User: I want to learn what makes a nanobody better against one target, a FeoA family protein from Ignavibacteriales. These are the starting sequences.
Target: MNNITLDKARKGNLITIVNLPGGEINAQLIRIGISEGETLACLQRLPGGTIILQKNRQEIAVGYDLAKNIKIILR
Starting nanobody: QVQLQESGGGLVAAGGSLRLSCAASGNLSRLAMVGWYRQAPGKERELVASIYRTGSTNYADSVKGRFTISRDNAKNTVYLAMASLKPEDTAVYYCAAGEYKPTSISDVYIISPSYWGQGTQVTVSS
How does the starting design sit?

Reply: Mostly through two loops. In CDR3, the binder's Asp107, Tyr109 and Ile111 form backbone-to-backbone hydrogen bonds with the target's Gly63, Ala61 and Glu59. Around them, Ile105 packs against the target's Ile25, Gln28 and Leu29, Val108 against Ile32, and Ile110 against Gln58 and Ile60. In CDR2, Tyr52 lies over the target's Gln44, Leu46 and Ile52 and hydrogen-bonds to Glu59, while Thr57 uses its backbone to bond to Lys11 and Gln44. From the framework, Glu44 forms a salt bridge with the target's Arg57. Everything here, poses and binding effects alike, is predicted from modelled structures, not measured.

User: The first step puts three mutations into CDR3: S104L, I105L and Y109K. Would this variant bind more tightly or more loosely than the starting design?

Reply: Neither; it is predicted to bind about as well, so the starting design remains the parent. Leu105 keeps Ile105's contacts with the target's Ile25, Gln28 and Leu29, and Leu104 gains some packing on Gln28. Position 109 meets the target's Ala61 through its backbone, which Lys109 still supplies. Probably the swaps cost little because one greasy side chain replaces another at 105 and the bond at 109 doesn't depend on the side chain.

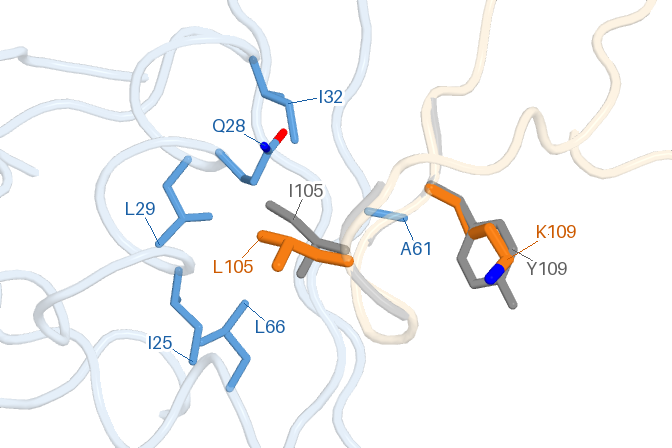
I105L and Y109K near the target's Ile25, Gln28, Leu29, Ile32, Ala61 and Leu66, with old side chains in gray, new ones in orange and target residues in blue. Dashes in these pictures mark polar contacts in a single prediction; the text goes by what most predictions agree on, which may be fewer bonds.

User: Next come S56E in CDR2 and Y109L in CDR3. Will they let the binder engage the target more strongly?

Reply: Yes, more strongly, by prediction, and this double mutant becomes the parent. Ser56 touches only the target's Gln44; the longer Glu56 reaches Leu46 as well. Leu109 keeps the backbone bond to Ala61, and the binder's Arg45 gains a backbone hydrogen bond to the target's Arg57. The extra reach of Glu56 may help, but the two mutations arrive together, so neither can claim the gain.

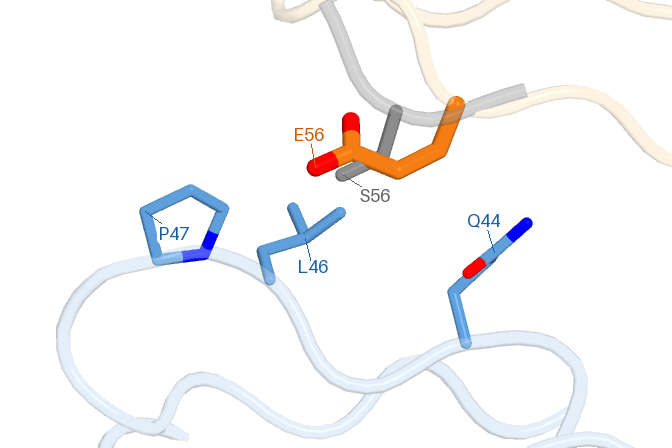
S56E beside the target's Gln44, Leu46 and Pro47.

User: Now Y52N, S104P and S112N. Does this variant retain less affinity than the parent?

Reply: Yes, far less, according to the model, and the parent stays. Tyr52 is a broad contact in CDR2, covering the target's Gln44, Leu46 and Glu59 and bonding to Glu59. Ser104 and Ser112 make only marginal contact, with Gln28 and Gln58. The variant has no reliable modelled pose, so its new contacts can't be read. Asn is smaller than Tyr and has no aromatic ring, which plausibly hurts, but this step can't separate the three mutations.

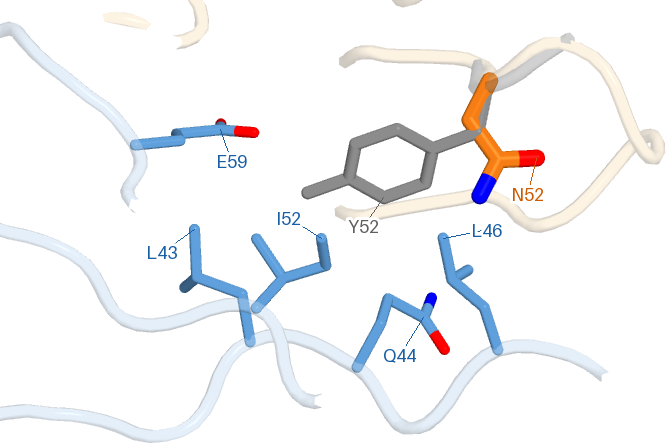
Y52N laid onto the earlier design's pose, near the target's Leu43, Gln44, Leu46, Ile52 and Glu59.

User: Back in CDR3, the mutations are D107W, L109Y and I110L. Bad news for binding?

Reply: It's neutral news: predicted binding is about the same, and the parent is unchanged. Asp107 has a backbone bond to the target's Gly63, packs on Gly63 and Leu66, and uses its side chain to bond to Leu66's backbone. Trp107 keeps the Gly63 bond but trades the side-chain bond for packing on Gly63 and Asp65. Tyr109 and Leu110 preserve their predecessors' contacts. Perhaps the bulk of Trp offsets the lost polar bond here, though with three mutations that is only a guess.

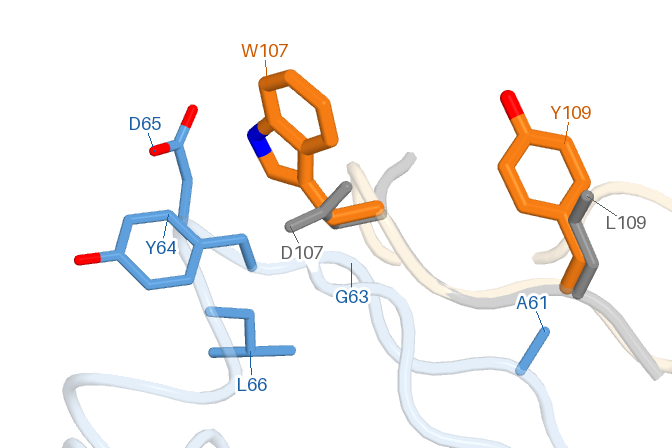
D107W and L109Y near the target's Ala61, Gly63, Tyr64, Asp65 and Leu66.

User: How is binding affected by N58R, T103D and S104A together?

Reply: Negatively, and the predicted loss is large; the parent stays. In the parent, CDR2's Asn58 hydrogen-bonds to the target's Gln44, and CDR3's Thr103 packs on Ile32. The variant yields no trustworthy pose to compare. One likely problem is T103D, which sets a charge where the parent meets a greasy isoleucine, but N58R also removes a polar partner, and the step doesn't tell them apart.

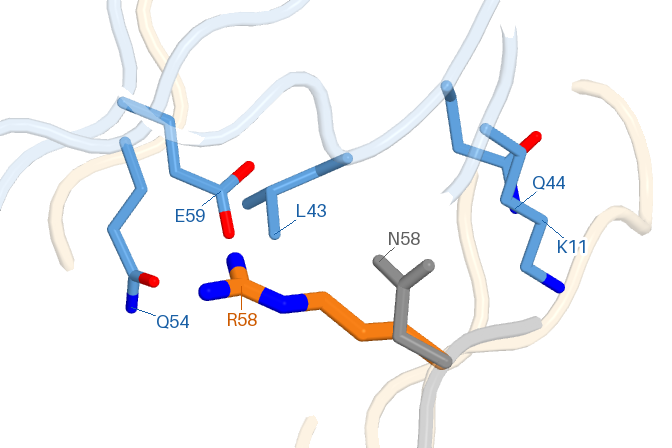
N58R laid onto the earlier design's pose, near the target's Lys11, Leu43, Gln44, Gln54 and Glu59.

User: The next pair is I105V and P113T. Does that variant bind more tightly or more loosely than the parent?

Reply: About equally, the prediction says, so the parent carries on. Val105 still packs on the target's Ile25, Gln28 and Leu29, and also meets Ile32. Pro113 only grazes Arg57, and Thr113 has no lasting contact. The binder's Arg45 loses its backbone bond to Arg57. Valine is smaller than isoleucine but equally greasy, which probably explains why it is tolerated at 105.

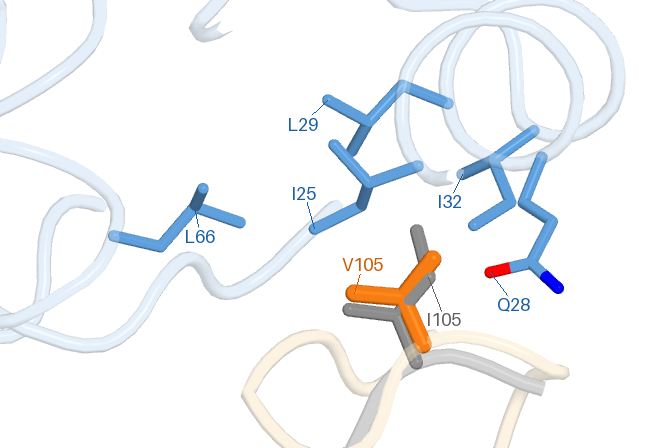
I105V among the target's Ile25, Gln28, Leu29, Ile32 and Leu66.

User: A single mutation in CDR1 now: M33K. Will it let the binder engage the target more strongly?

Reply: Yes, binding is expected to be stronger, and M33K joins the parent. Met33 has only slight contact with the target's Glu59. Lys33 packs on that residue and forms a salt bridge with it. There are losses elsewhere: Glu44's salt bridge and Arg45's backbone bond, both to the target's Arg57, and Tyr52's packing on Glu59. The likely reason for the net gain is opposite charges meeting at Glu59, and here the mutation stands alone, so the credit is its own.

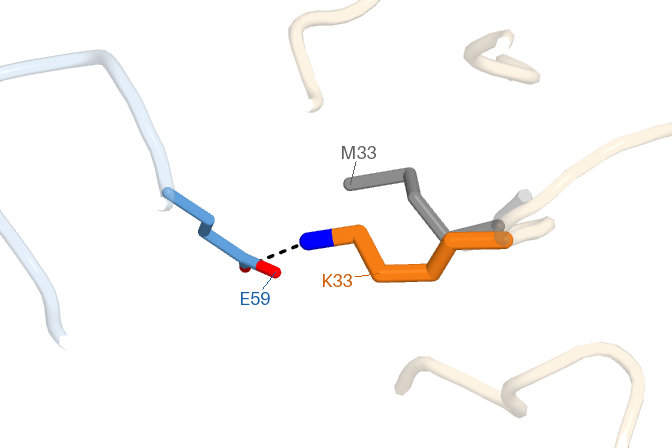
M33K facing the target's Glu59.

User: Then E56L, replacing the glutamate that came in earlier. Does the variant retain less affinity than the parent?

Reply: Yes, much less, by prediction, so Glu56 stays. In the parent it packs on the target's Gln44, Leu46 and Pro47. Leu56 still covers Gln44 and Leu46 but loses Pro47. Since leucine is also a fair-sized side chain, the loss of charge and polarity probably matters more than size. Those few contacts don't fully account for so large a drop.

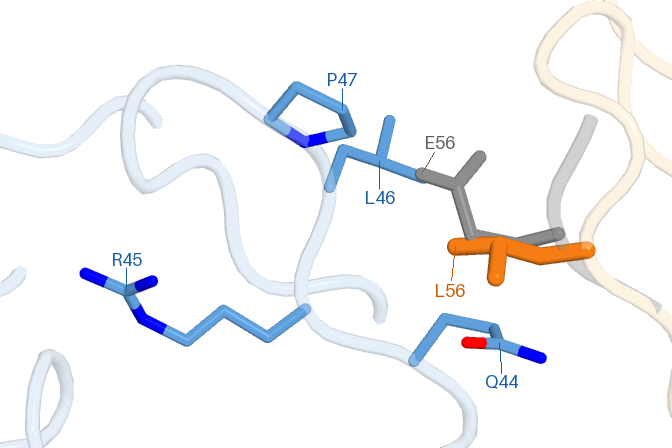
E56L near the target's Gln44, Arg45, Leu46 and Pro47.

User: Next, R53S and T54S in CDR2, with I105V again in CDR3. Is that bad news?

Reply: No, good news: predicted binding rises, and all three mutations enter the parent. Neither Arg53 nor Ser53 has a steady contact with the target. Ser54 packs on the target's Pro47 as Thr54 does, and Val105 keeps contact with Ile25, Gln28, Leu29 and Ile32. The one visible gain is that Tyr52 packs on Glu59 again. The contacts don't show which mutation is responsible, and I105V made no clear difference when paired with P113T.

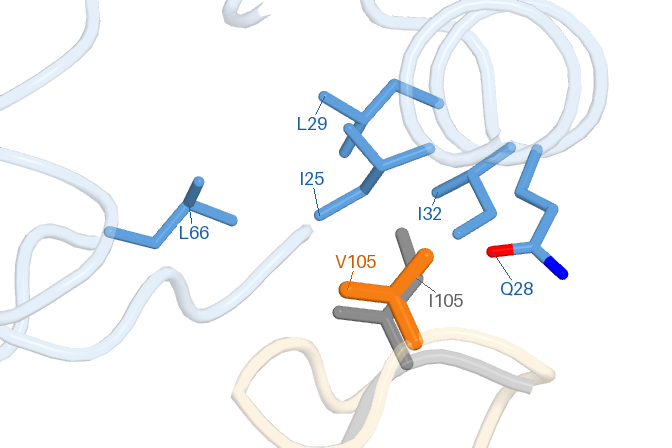
I105V among the target's Ile25, Gln28, Leu29, Ile32 and Leu66.

User: How is binding affected by A32F in CDR1, with D107W and L109Y in CDR3?

Reply: Badly: the model expects far weaker binding, and the parent holds. Ala32 has no steady contact, whereas Phe32 packs on the target's Leu46 and Ile52. Trp107 keeps the backbone bond to Gly63 and packs on Gly63, Asp65 and Leu66, but Asp107's side-chain bond to Leu66's backbone is gone. Tyr109 still pairs with Ala61. Meanwhile Tyr52 loses Glu59 and Val105 loses Ile32. Perhaps the bulky Phe32 disturbs its neighbours, but the mutations aren't separated.

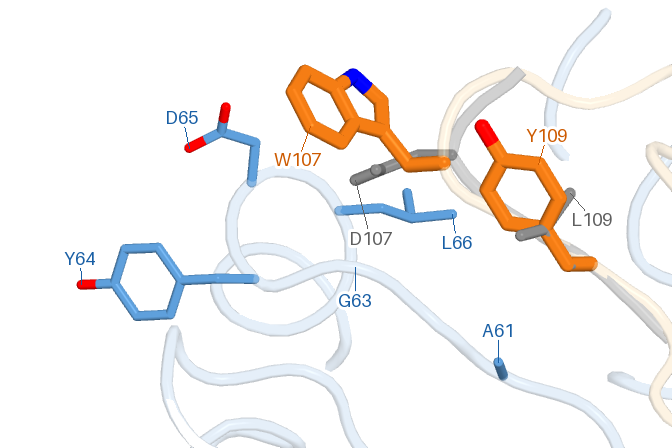
D107W and L109Y near the target's Ala61, Gly63, Tyr64, Asp65 and Leu66.

User: D107W returns, this time with I110L only. More tightly or more loosely than the parent?

Reply: More loosely, the prediction says, and the parent stays. Trp107 keeps its backbone bond to the target's Gly63 and packs on Asp65 and Leu66, but gives up packing on Gly63 and the side-chain bond to Leu66's backbone. Leu110 matches Ile110's contacts with Gln58 and Ile60. The lost polar bond is a plausible cause, though the same two mutations alongside L109Y came out level in an earlier parent, so the cost may depend on the surroundings.

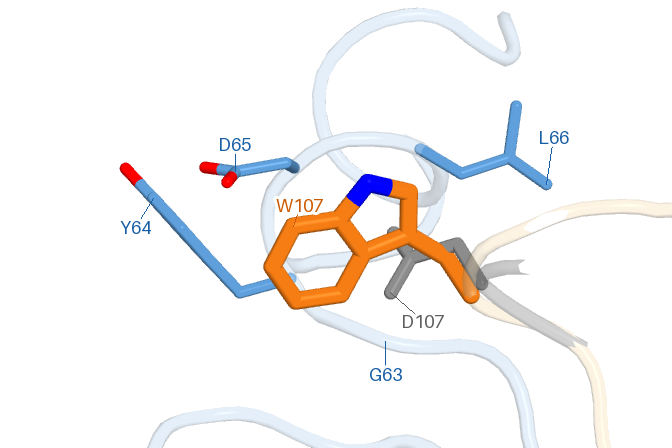
D107W near the target's Gly63, Tyr64, Asp65 and Leu66.

User: Now S54Y, D107Q and I110L. Will they strengthen the binder's hold?

Reply: No, the hold is predicted to be far weaker, and the parent is kept. Yet Gln107 looks good on paper: it keeps the Gly63 backbone bond, and its side chain bonds to the backbones of both Asp65 and Leu66. Tyr54 still packs on Pro47, Leu110 keeps its contacts, and Ile111 adds a backbone bond to Gln58. Only Tyr52's packing on Glu59 disappears. These contacts don't explain the size of the loss; the much larger side chain at 54 is one suspect.

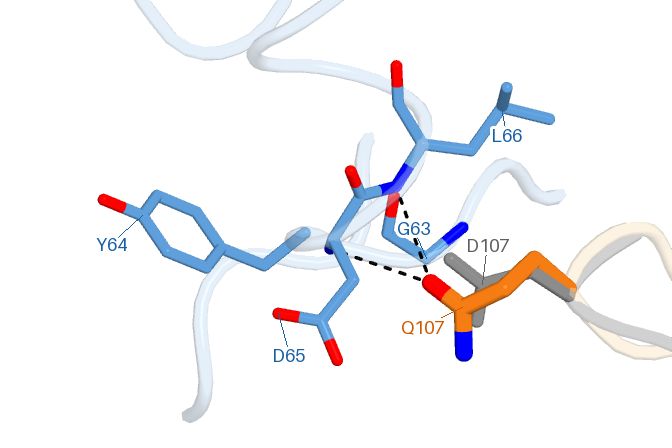
D107Q near the target's Gly63, Tyr64, Asp65 and Leu66.

User: N58F is next, on its own. Does it retain less affinity than the parent?

Reply: Yes, far less, by prediction; Asn58 stays. Asn58 hydrogen-bonds to the target's Gln44. Phe58 packs on Lys11 and Leu43 instead, and Tyr52 loses its packing on Glu59. The inference is that a greasy ring can't replace the polar bond to Gln44, even with new surface covered.

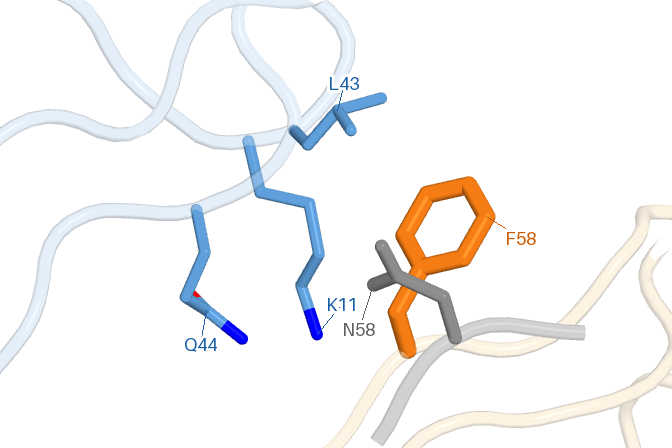
N58F near the target's Lys11, Leu43 and Gln44.

User: And S104G in CDR3: bad news for binding?

Reply: Neutral news, as predicted binding hardly changes, and the parent stays. Ser104 packs on the target's Gln28, while Gly104 only grazes it. Asp107 gains a bond to Asp65's backbone, but Val105 loses Leu29 and Ile110 loses Ile60. Ser104 is small to begin with, so its side chain probably contributes little.

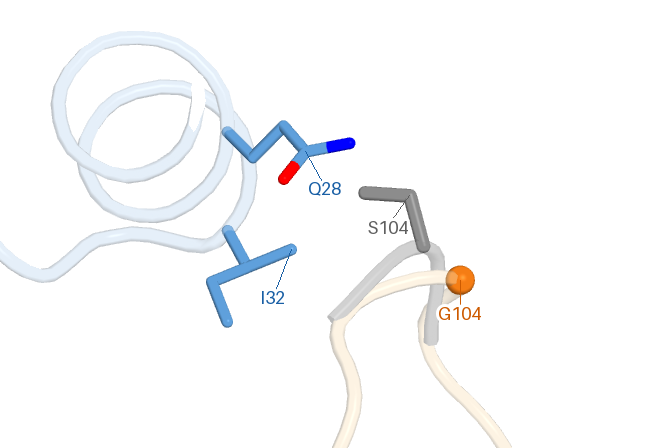
S104G near the target's Gln28 and Ile32.

User: Y52N comes back, now alone. How is binding affected?

Reply: Very negatively, in the model's view, and the parent keeps Tyr52. That residue packs on the target's Gln44, Leu46, Ile52 and Glu59 and hydrogen-bonds to Glu59. With Asn52 the modelled pose can't be trusted, so no replacement contacts can be named. With no other mutation present, the loss belongs to this one, most likely because Asn lacks the tyrosine's size and aromatic ring.

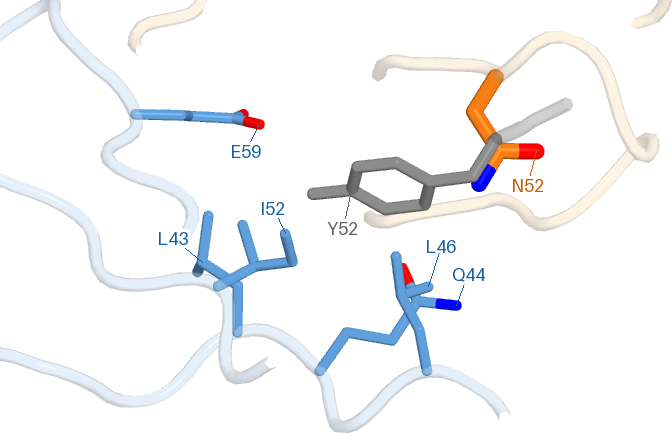
Y52N laid onto the earlier design's pose, near the target's Leu43, Gln44, Leu46, Ile52 and Glu59.

User: Then S104Y, V108N and S112A, all in CDR3. Tighter or looser than the parent?

Reply: Much looser, by prediction, so the parent stands. Val108 packs on the target's Ile32, Ser104 on Gln28, and Ser112 just brushes Arg57 and Gln58. The variant's pose is too uncertain to read. V108N puts a polar side chain against a greasy isoleucine, a reasonable suspect, but the three mutations aren't isolated.

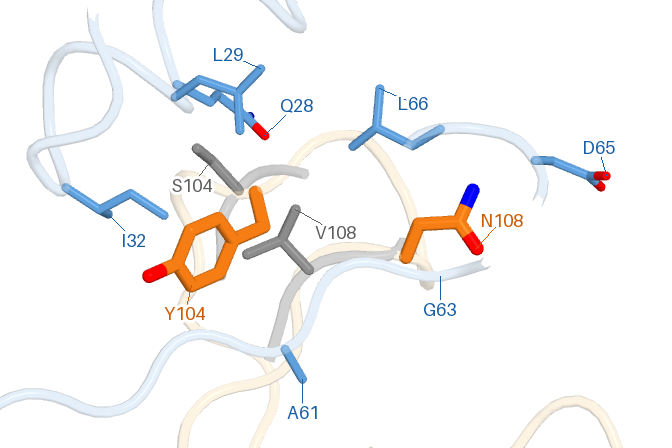
S104Y and V108N near the target's Gln28, Leu29, Ile32, Ala61, Gly63, Asp65 and Leu66.

User: Which design is the overall best, then?

Reply: The parent that emerged from the step with R53S, T54S and I105V. Relative to the start it carries M33K, R53S, T54S, S56E, I105V and Y109L, and it is predicted to bind far better.
Final nanobody: QVQLQESGGGLVAAGGSLRLSCAASGNLSRLAKVGWYRQAPGKERELVASIYSSGETNYADSVKGRFTISRDNAKNTVYLAMASLKPEDTAVYYCAAGEYKPTSVSDVLIISPSYWGQGTQVTVSS

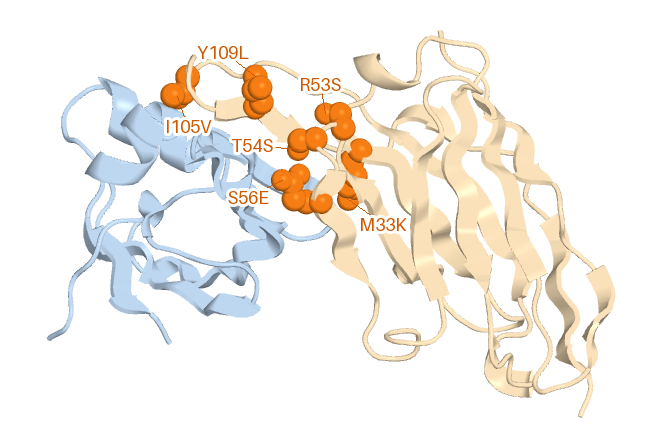
The whole final complex, with the target in pale blue, the binder in pale orange and the side chains that differ from the start as orange spheres.

User: So what does this target want from a binder?

Reply: The predictions favor a polar, well-fitted CDR2 beside a greasy CDR3 that pairs through its backbone. At 52, keep the tyrosine: it spans the target's Gln44, Leu46, Ile52 and Glu59, and asparagine alone is very costly. At 58, keep asparagine for its bond to Gln44; phenylalanine fails there on its own. At 56, glutamate is favored over leucine. At 33, lysine suits the acidic Glu59.

In CDR3, position 105 wants a greasy side chain against Ile25, Leu29 and Ile32, and isoleucine, leucine and valine all seem to serve. Position 109 works mainly through its backbone, so its side chain looks flexible. At 107, aspartate is the safest choice, since tryptophan ranges from neutral to harmful depending on its company. Serine or glycine will do at 104.

Some cautions are less certain because the mutations came in groups: avoid a charge at 103 or a polar side chain at 108, both facing Ile32, and be wary of bulk at 32 and 54. Above all, more contacts don't guarantee better predicted binding, as N58F shows.